The target is a phage tail assembly protein from Acinetobacter, and the binder is a nanobody, numbered here straight along its chain rather than by an antibody scheme.

Target sequence: MNAKTKEISLTQGFTRGELKITTITLQRPNTGHCRGLNLKDVLSFEINALAVLLPRITQPSMTSQDVYELELMDTLKIAEAITGFLENTESSPSV
Starting nanobody: QVQLQESGGGLVQSGGSLRLSCAASRNTDNMPWSGWYRQAPGNQRELVASILKNGLSGYVDSVKGRFTISRDIAENTVYLQMNSLNPEDTAVYYCKGVLLEDLRLFSYWGKGTQVTVSS

This is the structural model for those sequences.
């Protein structure tokens, strides 16, 4: 899939005012979204890196606090979706 | 390249247990994400459990408290312990691994193992 966005259904989600958000749209990260981040940390789904990245690429926009308070499965769903944007198309390299 | 091989599926009575294994063909020390999916007939493949390299794990609500995902890094294997099985857990179970090599991510899938839970 080469789409620029992906919709994710969260199990618990997060709260915005009185609204519980259980569906988010994730943008494909670009260089600007990763500014100030170590790429290895992003690709390893380091939680502090995600707390910086996700506010920049989610709609509705998450806060860093929302990221730190996510149910673990929601975090893992988001990490899997990021893999889909960032993985190489050569899933079976010849080397 | 990595090959993933699932094992441990089979037929089990309701309330029983199975332990699925997903063995990798080579060193998976740098596998930031791995997970188990399942697909029942007529349904889409769904993620049921996943684990990060640091051991952080998560589960969908329908299996929480009954299933445990774990890794044995030395054996390059991901496990899914499935307890208190019920007929709704019947599906083909697939392992997925995401490897990080030279700042590149590569996804690999196993070929699946059948789990059948009878009443």

Nothing below was measured in a lab: the structures, the contacts and the verdicts on binding are all computed predictions.

The first design carries one substitution, L105S, in CDR3. It underperforms the starting nanobody in silico by a wide margin, so the start remains the best design so far. L105 packs on the target's L43, T83 and E87 and shares a backbone-to-backbone hydrogen bond with N88. S105 loses all of that and keeps only a side-chain hydrogen bond to the backbone of T83. Serine is small and polar, so it probably can't replace leucine's greasy contact with L43.

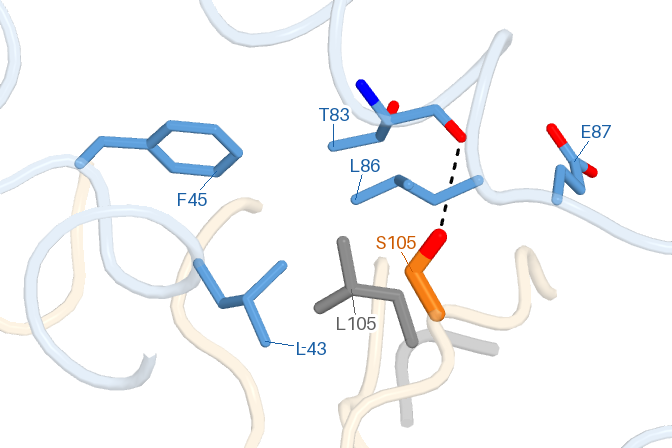
Close-up of L105S, with the old side chain in gray, the new one in orange, and the target's L43, F45, T83, L86 and E87 in blue. Here and below, any dashes link polar atoms that lie close in one sampled model; the text counts only contacts that most of the models share.

The next design makes three substitutions together: P32V in CDR1, Y59I in CDR2 and V98T in CDR3. It outperforms the start in silico, and all three are carried forward. V32 still packs on the target's S44 but no longer on F45, T98 still packs on T83, and I59 grazes M73 much as Y59 did. Elsewhere W33 loses a hydrogen bond to the backbone of L76, and K96 loses its salt bridge with E80. These contacts don't explain the gain, and this design alone can't say which substitution earned it.

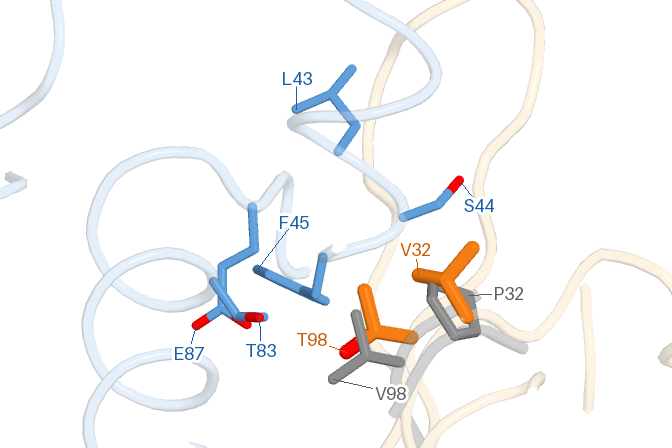
Close-up of P32V and V98T, with the target's L43, S44, F45, T83 and E87.

V32P puts proline back at position 32 and leaves the other two changes in place. It underperforms the best design so far by a wide margin, so V32 stays. Both side chains pack on the target's S44, so the listed contacts don't separate them. The comparison does isolate the position, though: with I59 and T98 present, the predictions clearly prefer valine here. Proline restricts the backbone in a way valine doesn't, which may be part of the reason.

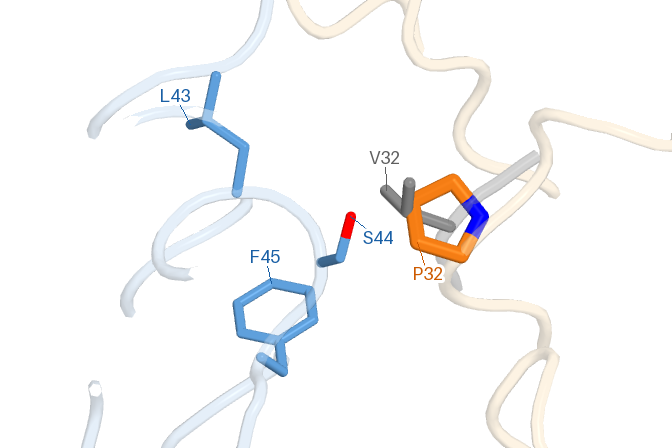
Close-up of V32P, with the target's L43, S44 and F45.

L105I returns to position 105 with a side chain as greasy as leucine but branched differently. It underperforms in silico, plainly though not drastically, and L105 is kept. I105 actually touches more of the target, packing on L43, T83, L86 and E87 where L105 packs on L43 alone. What it gives up is one of two hydrogen bonds that the backbone of L105 makes to N88. Losing part of that backbone grip may outweigh the extra packing.

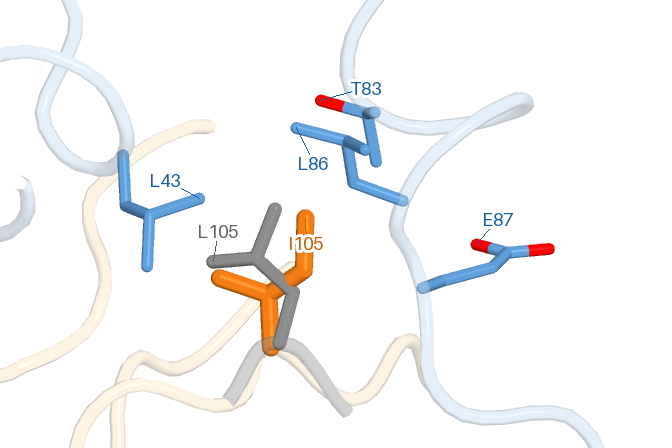
Close-up of L105I, with the target's L43, T83, L86 and E87.

L105Q tries a longer, polar side chain at the same place. It falls far short of the best design so far in silico, and leucine stays. On paper nothing is lost: Q105 packs on the target's L43, keeps both backbone hydrogen bonds with N88, and adds a side-chain hydrogen bond to the backbone of L43. The likely cost is burying a polar amide against a leucine, which one extra hydrogen bond may not repay.

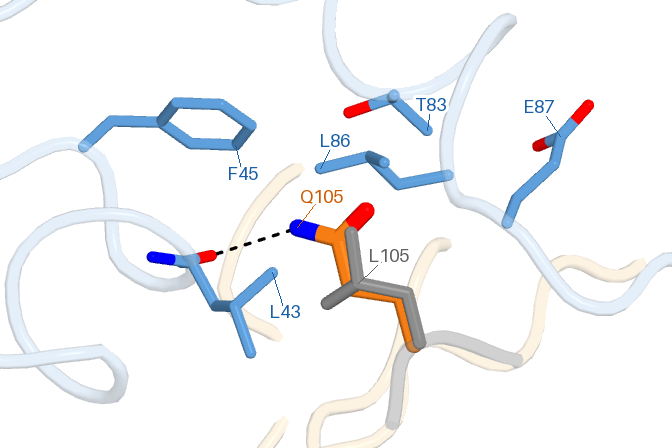
Close-up of L105Q, with the target's L43, F45, T83, L86 and E87.

S50I replaces a small polar residue in CDR2 with a larger, greasy one. This design outperforms the previous best in silico, and I50 is carried forward. Both side chains pack on the target's L76, but isoleucine has more nonpolar surface to offer a leucine, which probably helps. The neighbors shift too: L105 gains contact with T83, while L52 lets go of F45 and V60 of M73.

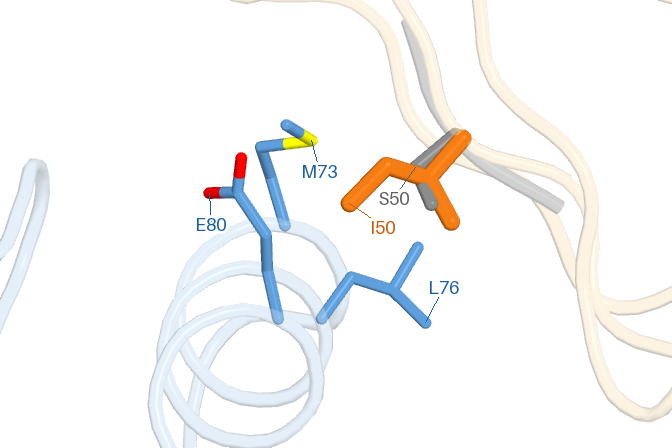
Close-up of S50I, with the target's M73, L76 and E80.

L100P changes a CDR3 leucine to proline. It underperforms by a wide margin in silico, and L100 is kept. L100 packs on the target's L43, and P100 has no lasting contact with the target at all. Nearby, L103 loses K40 and S107 loses its packing on E87, while L105 picks up L86. Losing the greasy contact with L43 is the simplest explanation, perhaps made worse by proline's stiffness in the loop.

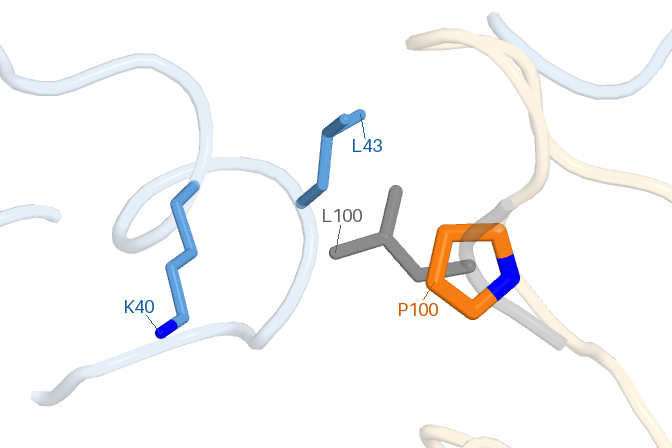
Close-up of L100P, with the target's K40 and L43.

L52A trims a CDR2 leucine down to a single methyl group. The design does far worse than the best so far in silico, and L52 remains. L52 packs on the target's L76, and A52 is apparently too short to hold that contact. S107, over in CDR3, also loses its packing on E87.

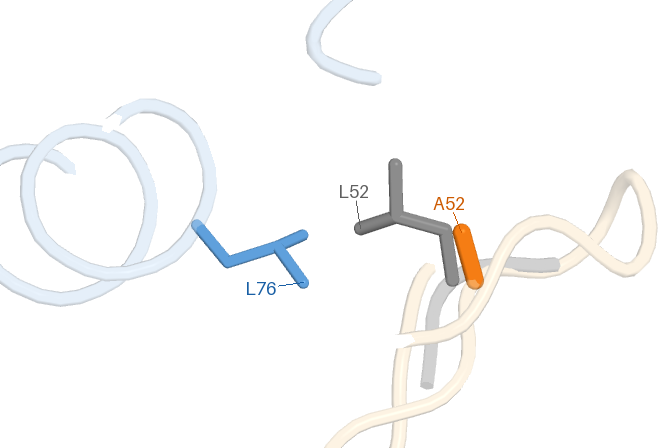
Close-up of L52A, with the target's L76.

W33N, G58N and L103Y come as a group, one in each CDR. Together they underperform by a wide margin in silico, and none is kept. Before the change, W33 packs on the target's F45, E80 and T83 and hydrogen-bonds to T83, L103 packs on K40, and G58 grazes M73 and L76. Afterward the model can't place any of the three new residues with confidence, so the contacts give no reason, and the blame can't be divided among them.

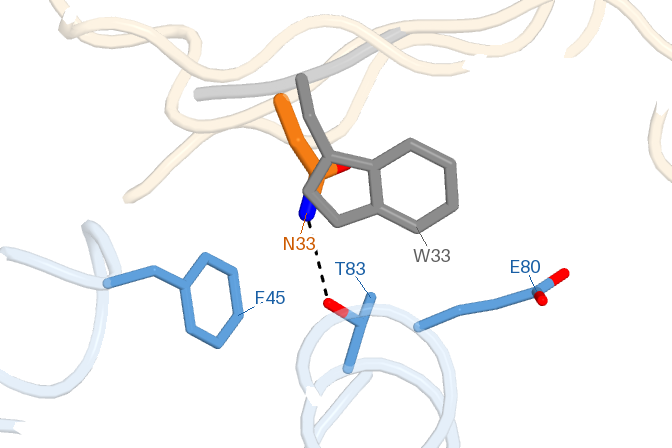
Close-up of W33N, with the target's F45, E80 and T83.

L105H puts an aromatic but polar ring at position 105. It underperforms by a wide margin, and leucine stays again. H105 does pack on the target's L43, T83 and E87, but both backbone hydrogen bonds with N88 disappear. W33 also loses its hydrogen bond to T83, and L103 loses K40. As with serine and glutamine, a polar side chain seems a poor partner for L43, and here the backbone grip goes as well.

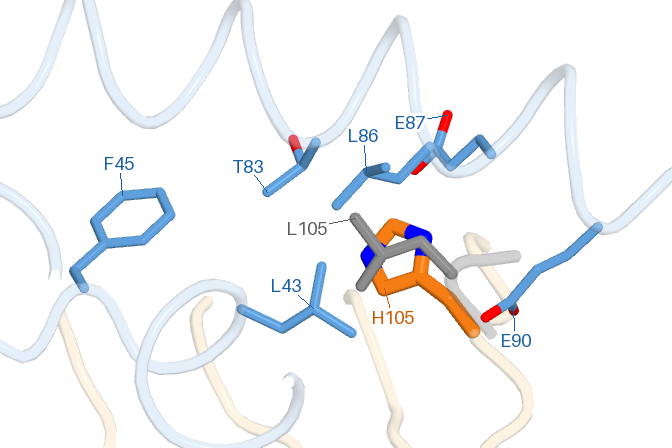
Close-up of L105H, with the target's L43, F45, T83, L86, E87 and E90.

I59V shortens a CDR2 side chain by one carbon. In silico it performs about the same as the best design so far, so I59 simply stays. Either residue only grazes the target's M73, which fits the lack of any real change. L47 loses its packing on M73 in this model, with no visible penalty.

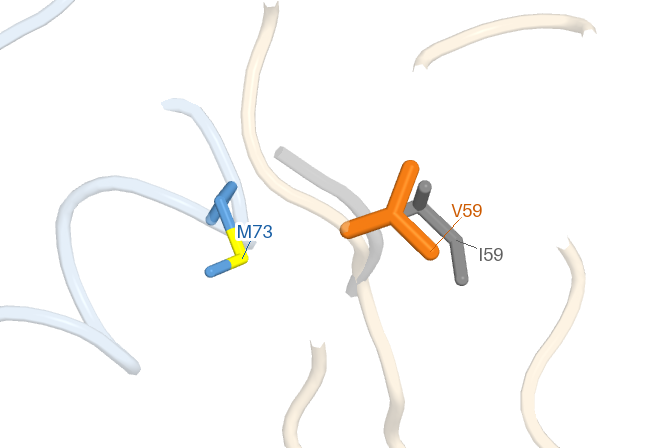
Close-up of I59V, with the target's M73.

L100S swaps the CDR3 leucine for a small polar residue. It underperforms in silico, though less severely than proline did at this position, and L100 is kept. S100 only brushes the target's L43, where leucine packs firmly. R104 gains a hydrogen bond and packing with N88, but K96 loses its salt bridge with E87. The weaker greasy contact with L43 is again the likeliest reason.

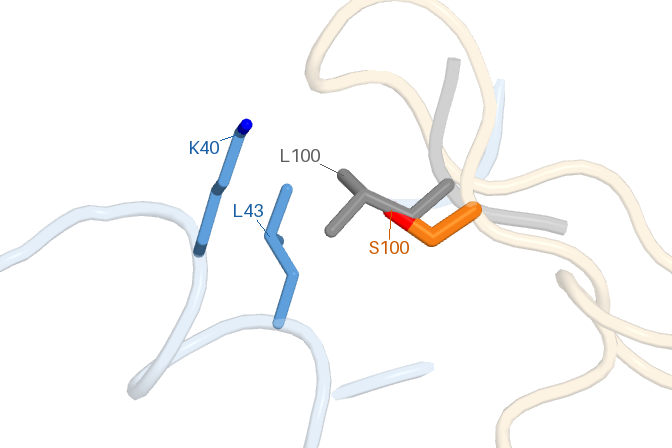
Close-up of L100S, with the target's K40 and L43.

W33K, L105H and Y108H are made together. The design underperforms by a wide margin in silico, and all three are dropped. K33 looks well occupied, with a salt bridge to the target's E80 and hydrogen bonds to T83 and the backbone of L43. H105, however, loses L43, T83 and N88 and merely touches E90, while H108 loses a faint contact with E90. L105H already did badly alone, so this result says little about lysine at 33 in its own right.

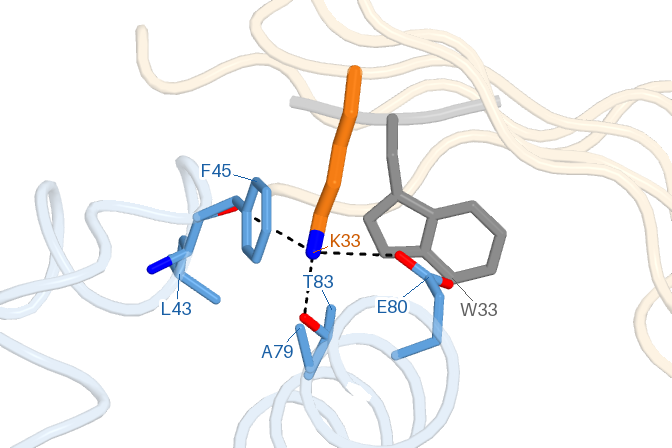
Close-up of W33K, with the target's L43, F45, A79, E80 and T83.

L52V, L56Y and K96L form another group, two in CDR2 and one in CDR3. It too falls far behind the best design so far in silico, and the original residues stay. V52 only lightly touches the target's L76, Y56 still packs on L72, and L96 can't form the salt bridge that K96 makes with E87. Swapping a positive charge for a greasy side chain beside a glutamate looks unfavorable, but the three effects can't be separated.

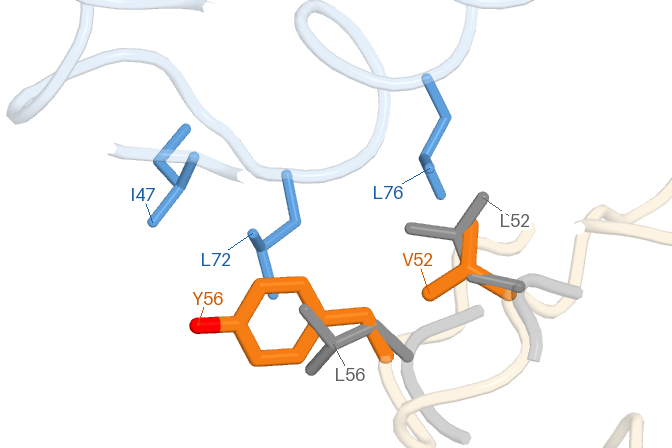
Close-up of L56Y and L52V, with the target's I47, L72 and L76.

L100W goes the other way in size, to a large aromatic side chain. It underperforms by a wide margin, and L100 holds its place. W100 packs on both the target's L43 and K40, so it gains contact where serine and proline lost it. Meanwhile L103 loses K40 and S107 loses its packing on E87. The tryptophan is probably too bulky here and displaces its neighbors.

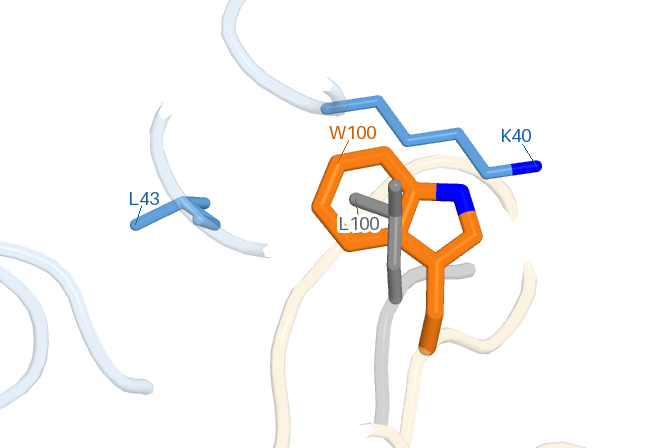
Close-up of L100W, with the target's K40 and L43.

L103V shortens another CDR3 leucine. It underperforms in silico by a plain margin, and L103 is kept. L103 packs on the target's K40, whereas V103 loses K40 and only brushes L39 and L43. Valine is probably a little too short to make firm contact.

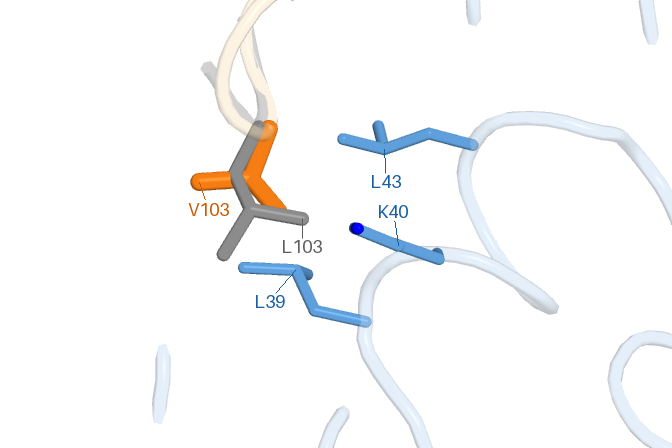
Close-up of L103V, with the target's L39, K40 and L43.

W33F trades one CDR1 aromatic for a smaller one. This design outperforms the previous best in silico, and F33 is carried forward. Counted by its own contacts it should lose: W33 packs on the target's F45, E80 and T83 and hydrogen-bonds to T83, while F33 packs on E80 alone. Around it, though, I50 gains M73, L52 gains F45, and L105 exchanges T83 for L86. The smaller ring may let these greasy neighbors settle better.

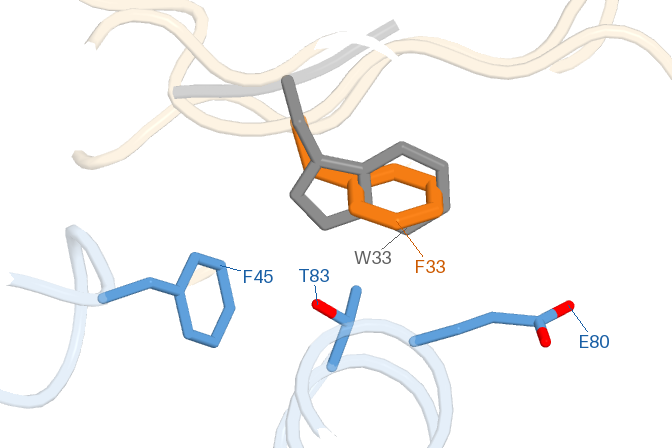
Close-up of W33F, with the target's F45, E80 and T83.

L52A, L103M and Y108V are combined in the next design. It underperforms by a wide margin in silico, and nothing is carried forward. A52 loses the target's F45 and all but a trace of L76, M103 keeps L39 and K40 and adds L43, and V108 loses a faint touch on S91. L52A was already heavily penalized by itself, so it may account for much of the drop, and methionine at 103 remains unjudged.

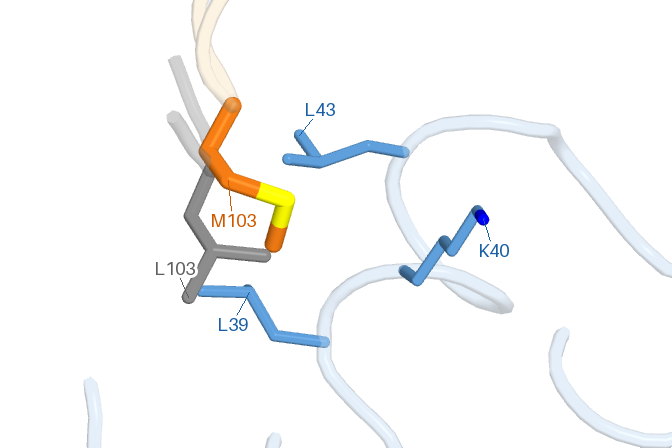
Close-up of L103M, with the target's L39, K40 and L43.

G58W places a large aromatic where CDR2 has no side chain at all. It underperforms by a wide margin, and G58 stays. W58 packs on the target's M73, L76 and K77, where glycine only grazes the first two. In exchange, I50 loses M73, Y37 loses E80 and L105 loses E87. The bulk probably disturbs contacts that matter more than the ones it adds.

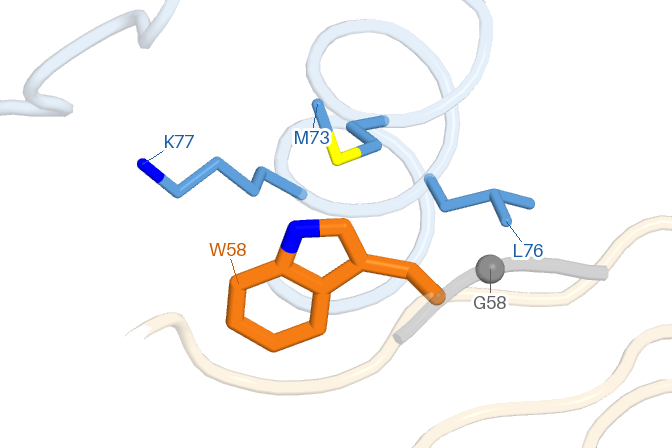
Close-up of G58W, with the target's M73, L76 and K77.

The best design overall is therefore the one with P32V, W33F, S50I, Y59I and V98T, which is predicted to outperform the starting nanobody by a wide margin.

Final nanobody: QVQLQESGGGLVQSGGSLRLSCAASRNTDNMVFSGWYRQAPGNQRELVAIILKNGLSGIVDSVKGRFTISRDIAENTVYLQMNSLNPEDTAVYYCKGTLLEDLRLFSYWGKGTQVTVSS

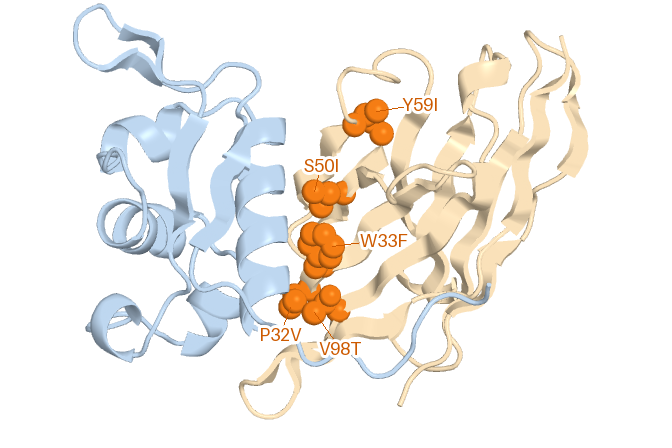
The whole final complex, with the target in pale blue, the nanobody in pale orange, and the side chains that differ from the start as orange spheres.

The predictions favor a binder that meets this target with well-fitted, greasy side chains. Three CDR3 leucines carry much of the interface. L105 sits on the target's L43, L86 and E87 while its backbone bonds to N88, and serine, glutamine, histidine and even isoleucine all do worse there. L100 covers L43, where proline, serine and tryptophan all fall short. L103 lies on L39 and K40, and valine is too little. In CDR2, position 52 needs a leucine to reach F45 and L76, since alanine fails by itself, and position 50 favors isoleucine over serine against M73 and L76.

In CDR1, phenylalanine beside E80 is preferred to tryptophan at position 33, and valine to proline at 32. K96 pairs with the target's E87 in the final model, so a positive charge makes sense there, although its removal was only tried alongside other changes. Position 59 tolerates isoleucine or valine equally, and the separate contribution of T98 is unknown.

What to avoid is polar side chains facing L43, and bulk added for the sake of contact. Tryptophan at 58 or 100 touches more of the target and still does much worse, while the smaller ring at 33 touches less and does better. The fit of the whole surface seems to matter more than the reach of any one residue.